# Single-residue changes in a nanobody against a Liquorilactobacillus RNA binding protein

Target, an RNA binding protein from Liquorilactobacillus (possibly one domain of it): MQSEAVYQHFRSAEAPLIAEFSDLINQAADEYRPILTRFLDPRERFIIQSLLPSDSTVKFACWGVTEHAERQRGIFYPAYFVPQKSDFELALLQIHYPLKFAQLKHSQILGTILGNGLQRSVIGDIITDEQQWQVIVDQNIAVYLLDQIERIGRTKVKFEAVSLDQVLSPKIDWERLDISVLSWRLDAILAAVFHFSRKKAKELLAADKVQLNWMPLMRPDIQLKLQDILSIRGYGRFKIIETTGISKRGRIHLQVDVLRK

Starting nanobody, numbered sequentially rather than by an antibody scheme: QVQLVESGGGLVQPGGSLRLSCAASGFIVRFYAISWVRQAPGEGFEWVSSITYQGRTIDGDSAKGRFTTSRDDAKNTLYLQMSNLQPEDTGVYYCATDDSGSATMDYDSWGQGTQVTVSS

Modelled complex:
């Protein structure tokens, strides 16, 4: 059983996040205008949806340029406002480098950008077609990146601002999968999606390799629901899309989207 | 190398004021969310306030109406102006940040702290 101190730690860790989003929502309502956020990860966007009931007078939209972008900027806005792409204040930077003599990695690019004094909150997705590389950033910091970064590792590079229309198609393909399970238990669904034993599912949970909606989980008996997203280190990610039926024997038929590692 | 150095703490009487400073190096404070966190004797960490890279301040319950967070981009320095201090505000005050920019208290960079003591 977790102690009160552990529970207090989780609540303390989230207090600034809840305060930030609550303040932005209130500002949009009180000032009756759009309020642009920093880049948000999927957990932060999930929390925002929890803070905004469906009948809220404040609307929320987000965009990260690519389909299924992980990092997105958001806008809280009153109903009169219609968000346009330019309202998200995003810039797309192309990374030029000698393709014949070098290969770049996502971790090298990210590490170099962070090492030049920038936080992830101003940086969107790093995009590749496995040869070319691009990064999405807050528009207001783009000029800093263009001037400051001349190397990634040992490779000489040049960043160039390009039109958002020139965005690469990311090499990430979600697979639609149909599964049949006896219950909504996490261990049962996890095992069905990745074709391993429920014992293996419990082992992954005990090893802190499983997250539900970007939160670590250790209990295999947690009941999942529609739109839940699970991330499993070493295997991939899936989202529960819909129930497609219940068999005469009571098996639950589900559609999931799976992103395999 | 990310470094954060707090200063400006001291002994004040109840109702008094202090201005804390957090000098940053190894990163650009303008592009970071940075937080003030405090620890009272024998207690856990309490989030006090934050400033986003857009310059927007977010106050915890203990700070509302009494503390003001600001920053000076030219000096790469964060400030906490504290007013109407009470004995329960006694503790070590830290500035803290992380690489993610998420507003959780999983900070990976902390200053050494500066002591604030409020006693009659």
């Amino acid at each position: 059983m977790q102690s009160e101190a552990v529970y207090q730690h989780f609540r303390s860790a989230e207090a600034p996040l809840i305060a930030e989003f609550s303040d932005l929502i209130n500002q949009a309502a009180d000032e009756y205008r759009p309020i642009l956020t920093r880049f948000l990860d999927p957990r932060e966007r999930f929390i925002i949806q929890s803070l905004l009931p469906s009948d809220s007078t404040v609307k929320f939209a987000c965009w990260g340029v690519t389909e299924h972008a992980e990092r997105q900027r958001g806008i809280f806005y009153p109903a009169y406002f219609v968000p346009q792409k330019s309202d998200f204040e995003l810039a797309l930077l192309q990374i030029h480098y000698p393709l014949k003599f070098a290969q770049l990695k996502h971790s090298q690019i990210l590490g170099t950008i962070l090492g030049n004094g920038l936080q992830r909150s101003v940086i969107g997705d790093i995009i590749t077609d496995e040869q070319q590389w691009q990064v999405i950033v807050d528009q207001n910091i783009a000029v800093y990146l263009l001037d400051q970064i001349e190397r990634i590792g040992r490779t000489k590079v040049k960043f160039e601002a390009v039109s958002l229309d020139q965005v690469l198609s990311p090499k990430i393909d979600w697979e639609r999968l149909d599964i049949s399970v006896l219950s909504w238990r996490l261990d049962a669904i996890l095992a069905a999606v990745f074709h391993f034993s429920r014992k293996k599912a419990k082992e992954l949970l005990a090893a802190d390799k499983v997250q539900l909606n970007w939160m670590p989980l250790m209990r295999p008996d947690i009941q999942l629901k529609l739109q839940d997203i699970l991330s499993i280190r070493g295997y991939g990610r899936f989202k529960i899309i819909e129930t497609t039926g219940i068999s005469k024997r009571g098996r639950i038929h589900l559609q999931v989207d799976v992103l395999r590692k | 190398q990310v470094q954060l150095v707090e200063s400006g703490g001291g002994l004040v009487q109840p109702g008094g004021s202090l201005r804390l400073s957090c000098a940053a190096s190894g990163f650009i404070v303008r592009f970071y969310a940075i937080s003030w966190v405090r620890q009272a004797p024998g207690e856990g960490f309490e989030w006090v306030s934050s400033i986003t890279y857009q310059g927007r301040t977010i106050d915890g319950d203990s700070a509302k109406g009494r503390f003001t967070t600001s920053r000076d981009d030219a000096k790469n320095t964060l400030y906490l102006q504290m007013s109407n201090l009470q004995p329960e505000d006694t503790g070590v005050y830290y500035c803290a940040t992380d690489d993610s920019g998420s507003a959780t208290m999983d900070y990976d960079s902390w200053g050494q702290g500066t002591q604030v003591t409020v006693s009659s």

All structures were predicted, and every statement about binding rests on computed assessments of their interfaces, not on measurement.

## Gly101Asp

For Gly101Asp, in the binder's CDR3, predicted binding to the target was far lower. The glycine had only grazed target Arg38, Gln119 and Ser121. With aspartate, the binder could not be placed reliably, so its new contacts were unknown. The loop may have needed glycine's small size or backbone freedom. The starting design was retained.

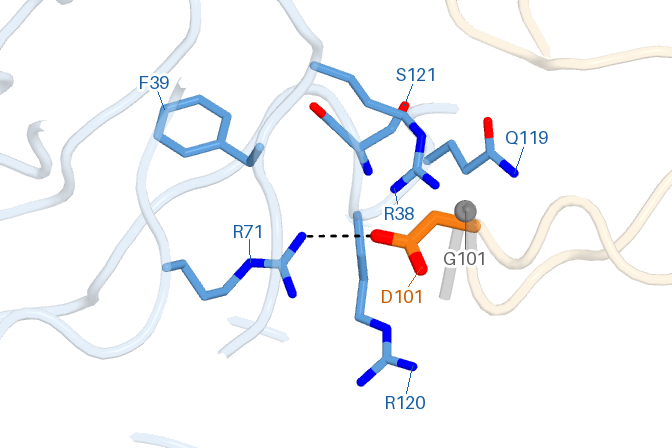
Gly101Asp near target Arg38, Gln119 and Ser121, with the old side chain in gray, the new in orange and target residues in blue. Throughout, dashed lines are the polar contacts of just the one model drawn; the discussion ignores those that don't recur across predictions.

## Gln54Leu

In models of the complex, the CDR2 variant Gln54Leu bound far more favorably than the best design so far. Glutamine had made marginal contact with target Leu36, Thr37, Arg38 and Arg73, whereas leucine rested against Arg38. Binder Thr104 also gained contact with target Glu14. Arginine's charged tip sits on a hydrocarbon stem, which plausibly suited a nonpolar partner. The change was carried forward.

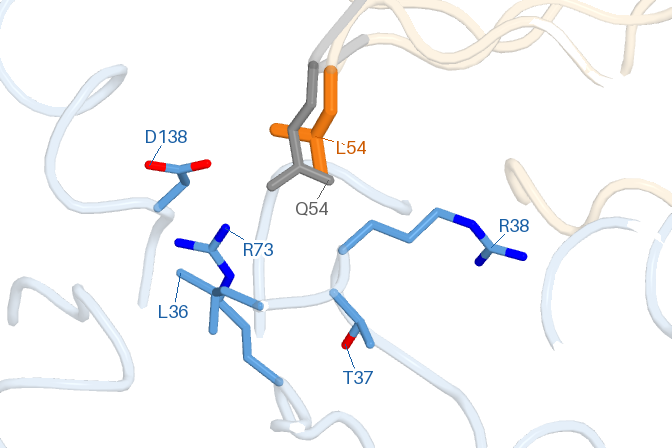
Gln54Leu beside target Leu36, Thr37, Arg38 and Arg73.

## Leu54Ile

Leu54Ile was a large predicted loss for binding. Leucine had lain against target Arg38, but this candidate yielded no dependable arrangement of the complex. Isoleucine is equally large and nonpolar but branches nearer the backbone, which suggested that shape mattered here. Leu54 stayed.

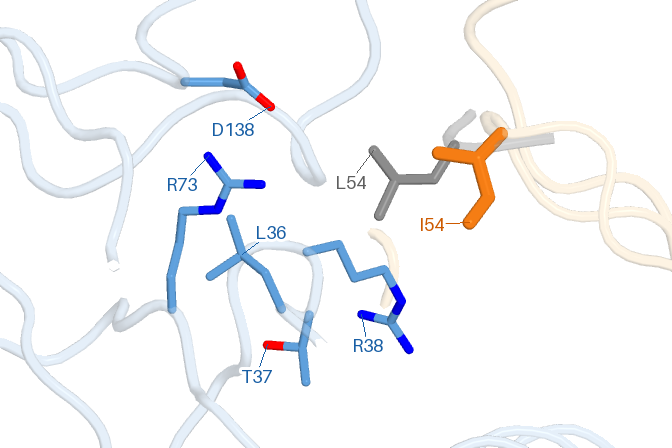
Leu54Ile beside target Thr37 and Arg38.

## Asp98Asn

With Asp98Asn, in CDR3, the predicted affinity of the binder for the target rose. Both residues hydrogen-bonded to target Gln119 through the backbone. Elsewhere, binder Ser100 lost its backbone pairing with target Ser121, and binder Ser102 its hydrogen bond to target Glu44. The contacts therefore did not explain the gain, although removing a charge at little cost in shape may have helped. Asn98 was kept.

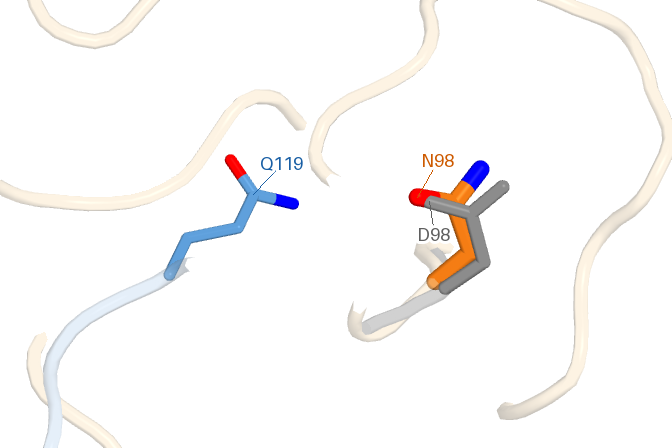
Asp98Asn next to target Gln119.

## Ala103Leu

Ala103Leu, also in CDR3, probably left the binder holding the target more tightly, according to the prediction. Alanine had contacted target Leu17, while leucine lay against Pro16 and Glu20 of the same helix. The Ser100 and Ser102 hydrogen bonds returned, although binder Thr104 left target Glu14. The larger nonpolar side chain may have covered the helix better and steadied the loop. This candidate became the best design so far.

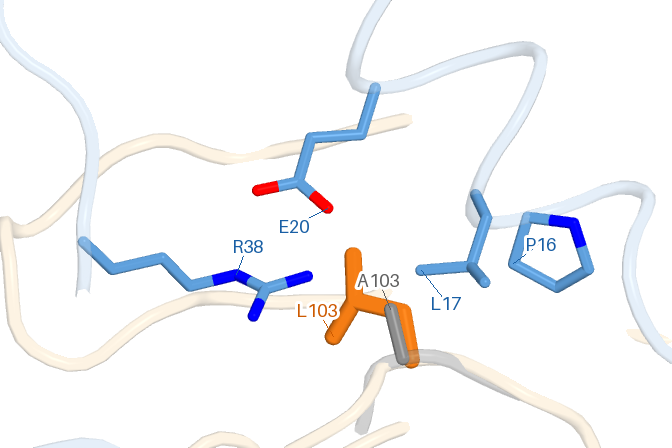
Ala103Leu near target Pro16, Leu17 and Glu20.

## Asn98Phe

For Asn98Phe, computed binding was far lower. The backbone hydrogen bond to target Gln119 survived, but binder Asp99 and Ser100 lost their backbone pairing with target Arg120 and Ser121. The bulky ring may have shifted this stretch of CDR3 out of alignment. Asn98 remained.

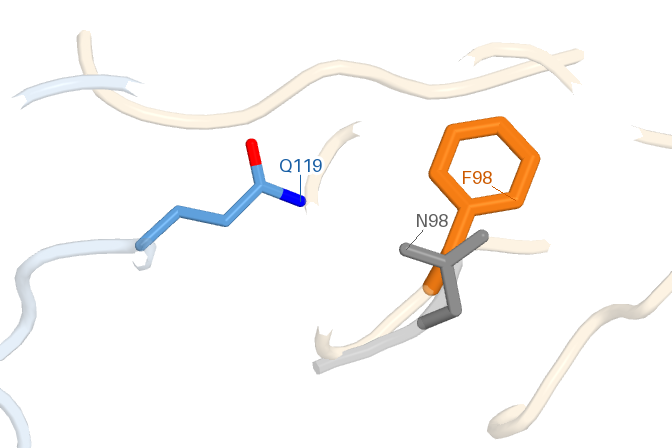
Asn98Phe next to target Gln119.

## Ser100Phe

In the modelled complex, the CDR3 variant Ser100Phe bound about as favorably as the best design so far. Serine had paired with the backbone of target Ser121, whereas phenylalanine only brushed Gln119, Arg120 and Ser121. Binder Thr97 lost its hydrogen bond to target Gln119, and Thr104 regained contact with target Glu14. These shifts may have offset one another. Ser100 was retained.

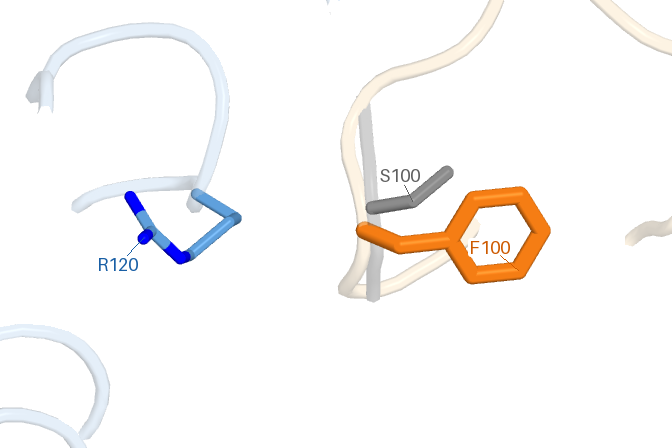
Ser100Phe near target Arg120.

## Phe27Leu

Phe27Leu, in CDR1, was predicted to be roughly binding-neutral. Either residue made only glancing contact with target Gly117, so the ring apparently contributed little to the interface. The change was not adopted.

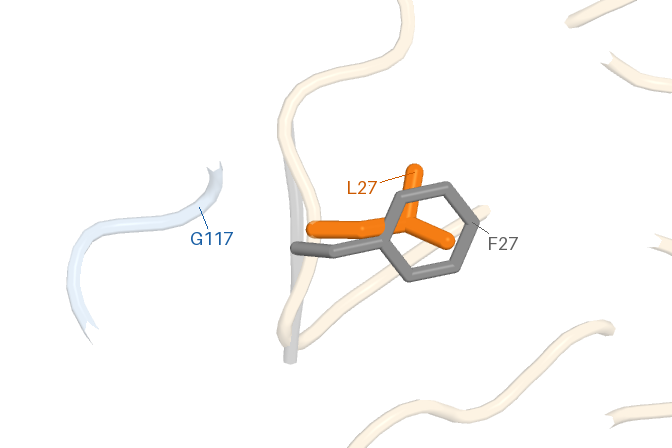
Phe27Leu near target Gly117.

## Leu103Arg

With Leu103Arg, predicted affinity fell steeply. Leucine had covered target Pro16 and Glu20. Arginine formed a salt bridge with Glu20 and contacted Leu17 and Arg38, but this put its positive charge close to that of Arg38. Binder Ser102, Thr104 and Met105 also lost their respective contacts with target Glu44, Leu17 and Pro16. Repulsion and a disturbed loop likely outweighed the salt bridge. Leu103 stayed.

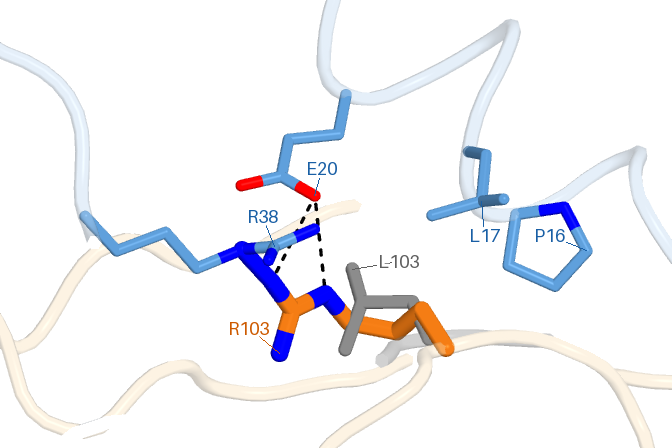
Leu103Arg among target Pro16, Leu17, Glu20 and Arg38.

## Ile58Lys

Ile58Lys, in CDR2, probably left the binder holding the target less tightly, as modelled. Isoleucine had sat against target Ala19 and Glu20, while lysine touched Ala19 and Asp23 without forming a salt bridge. Despite its acidic residues, this helix face seemed to favor compact nonpolar contact. Ile58 was retained.

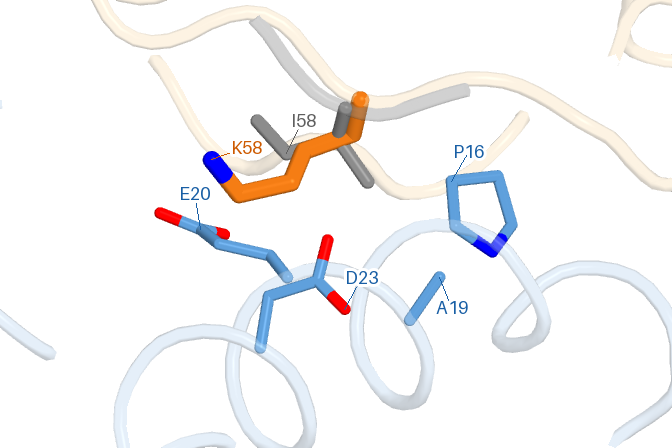
Ile58Lys beside target Ala19, Glu20 and Asp23.

## Gly101Val

For Gly101Val, predicted binding was lower. Where glycine had scarcely met the target, valine contacted Arg71, Arg120 and Ser121 and made a backbone hydrogen bond to Arg38. However, binder Thr97 and Ser100 lost their hydrogen bonds to target Gln119 and Ser121, and Leu103 left target Pro16. Together with the aspartate result, this suggested that a side chain here upset the loop's fit. Gly101 remained.

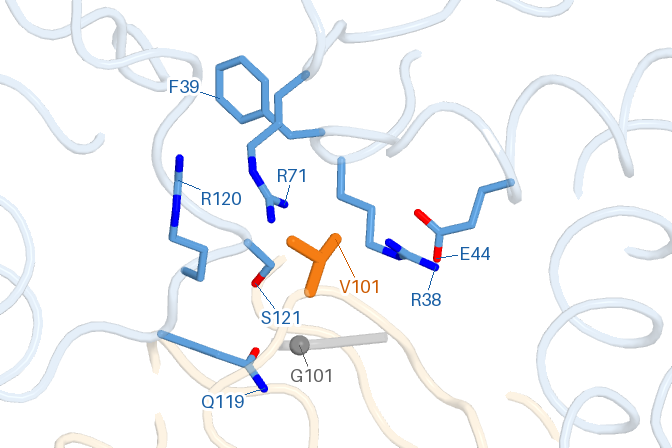
Gly101Val among target Arg38, Arg71, Arg120 and Ser121.

## Tyr32Val

In the predicted complex, the CDR1 variant Tyr32Val bound about as well as the best design so far. Tyrosine had contacted target Leu118 and Gln119, and valine kept only Gln119. Binder Ile28 also stopped resting on target Gly117. The lost contacts appeared to matter little, but the candidate offered no advantage and was set aside.

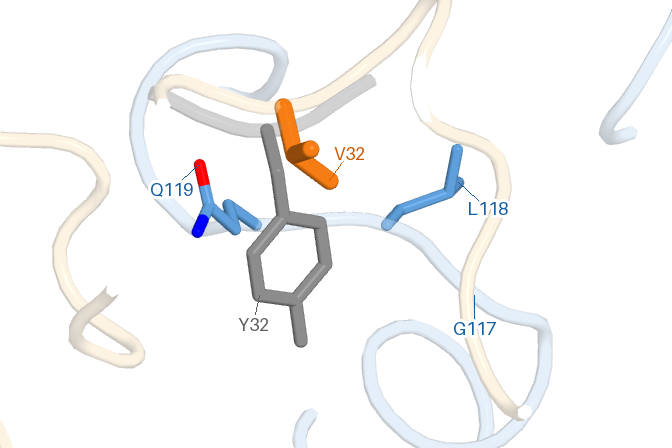
Tyr32Val near target Leu118 and Gln119.

## Phe31Gly

Phe31Gly, in CDR1, was a computed loss for binding. The ring had nestled against target Leu118, Ile141 and Tyr144, whereas glycine merely skimmed Gln119 and Ser121. Binder Ile28 lost its contact and backbone pairing with target Gly117, and Tyr53 its hydrogen bond to target Asp138. New CDR2 contacts, including a salt bridge from binder Arg56 to target Asp23, did not compensate. The ring likely anchored CDR1 on this hydrophobic patch, and Phe31 was kept.

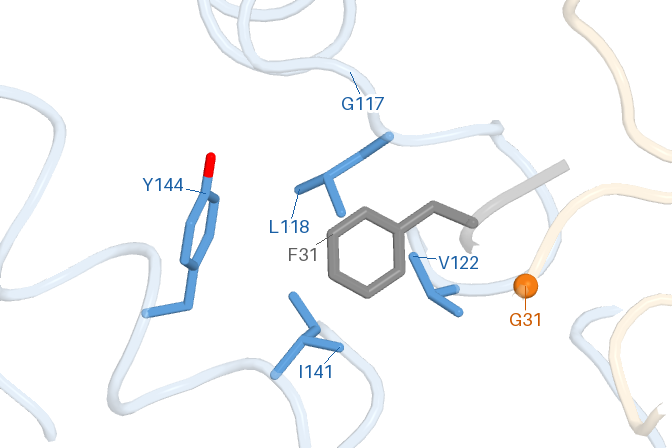
Phe31Gly near target Leu118, Ile141 and Tyr144.

## Leu103Ile

With Leu103Ile, predicted affinity stayed about where it was. Isoleucine preserved leucine's contacts with target Pro16 and Glu20 and added Leu17, while binder Thr104 regained target Glu14. Unlike position 54, this site seemed to accept either branching pattern. Leu103 was retained.

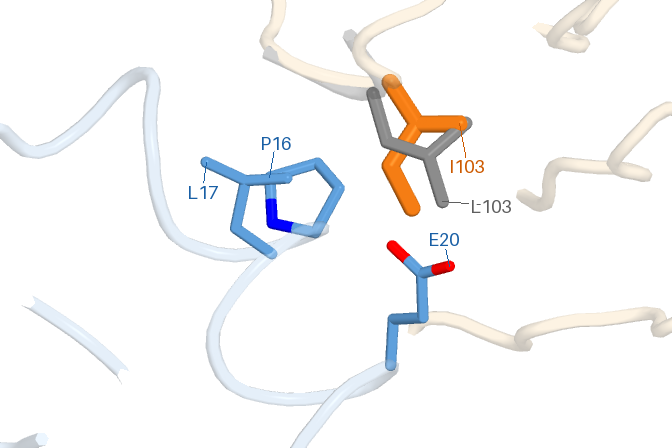
Leu103Ile against target Pro16, Leu17 and Glu20.

## Gln54Leu, Asp98Asn and Ala103Leu together

The best design overall carried these three changes. Its interface was modelled with confidence, and its predicted binding was far better than that of the starting nanobody.

Final sequence: QVQLVESGGGLVQPGGSLRLSCAASGFIVRFYAISWVRQAPGEGFEWVSSITYLGRTIDGDSAKGRFTTSRDDAKNTLYLQMSNLQPEDTGVYYCATNDSGSLTMDYDSWGQGTQVTVSS

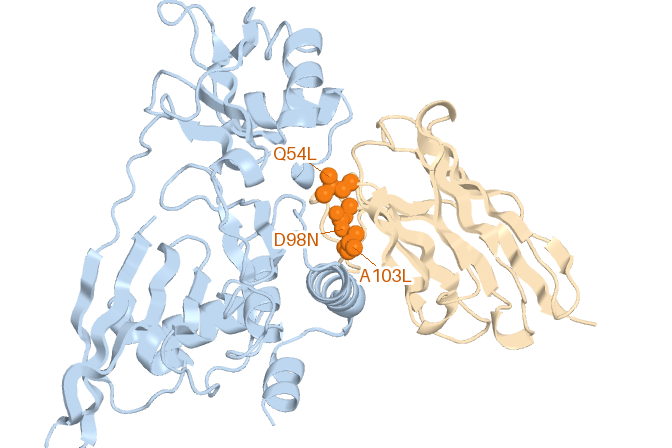
The final complex, with the target in pale blue, the binder in pale orange and side chains that differ from the start as orange spheres.

## What the predictions favored against this target

The predictions favored well-fitted nonpolar side chains at four binder positions: Phe31 on target Leu118, Ile141 and Tyr144; Leu54 on Thr37 and Arg38; Ile58 on Ala19 and Glu20; and leucine or isoleucine at 103 on Pro16 and Glu20. Binder residues 97 to 100 hydrogen-bonded along target Gln119 to Ser121, largely through the backbone, and this part of CDR3 did best with a small neutral amide at 98 and glycine at 101. Positions 27, 32 and 100 tolerated the replacements tried, without benefit.

The models disfavored removing the ring at 31, isoleucine at 54, a bulky aromatic at 98, and aspartate or valine at 101. They also disfavored lysine at 58 and arginine at 103, even though acidic target residues lay within reach of both.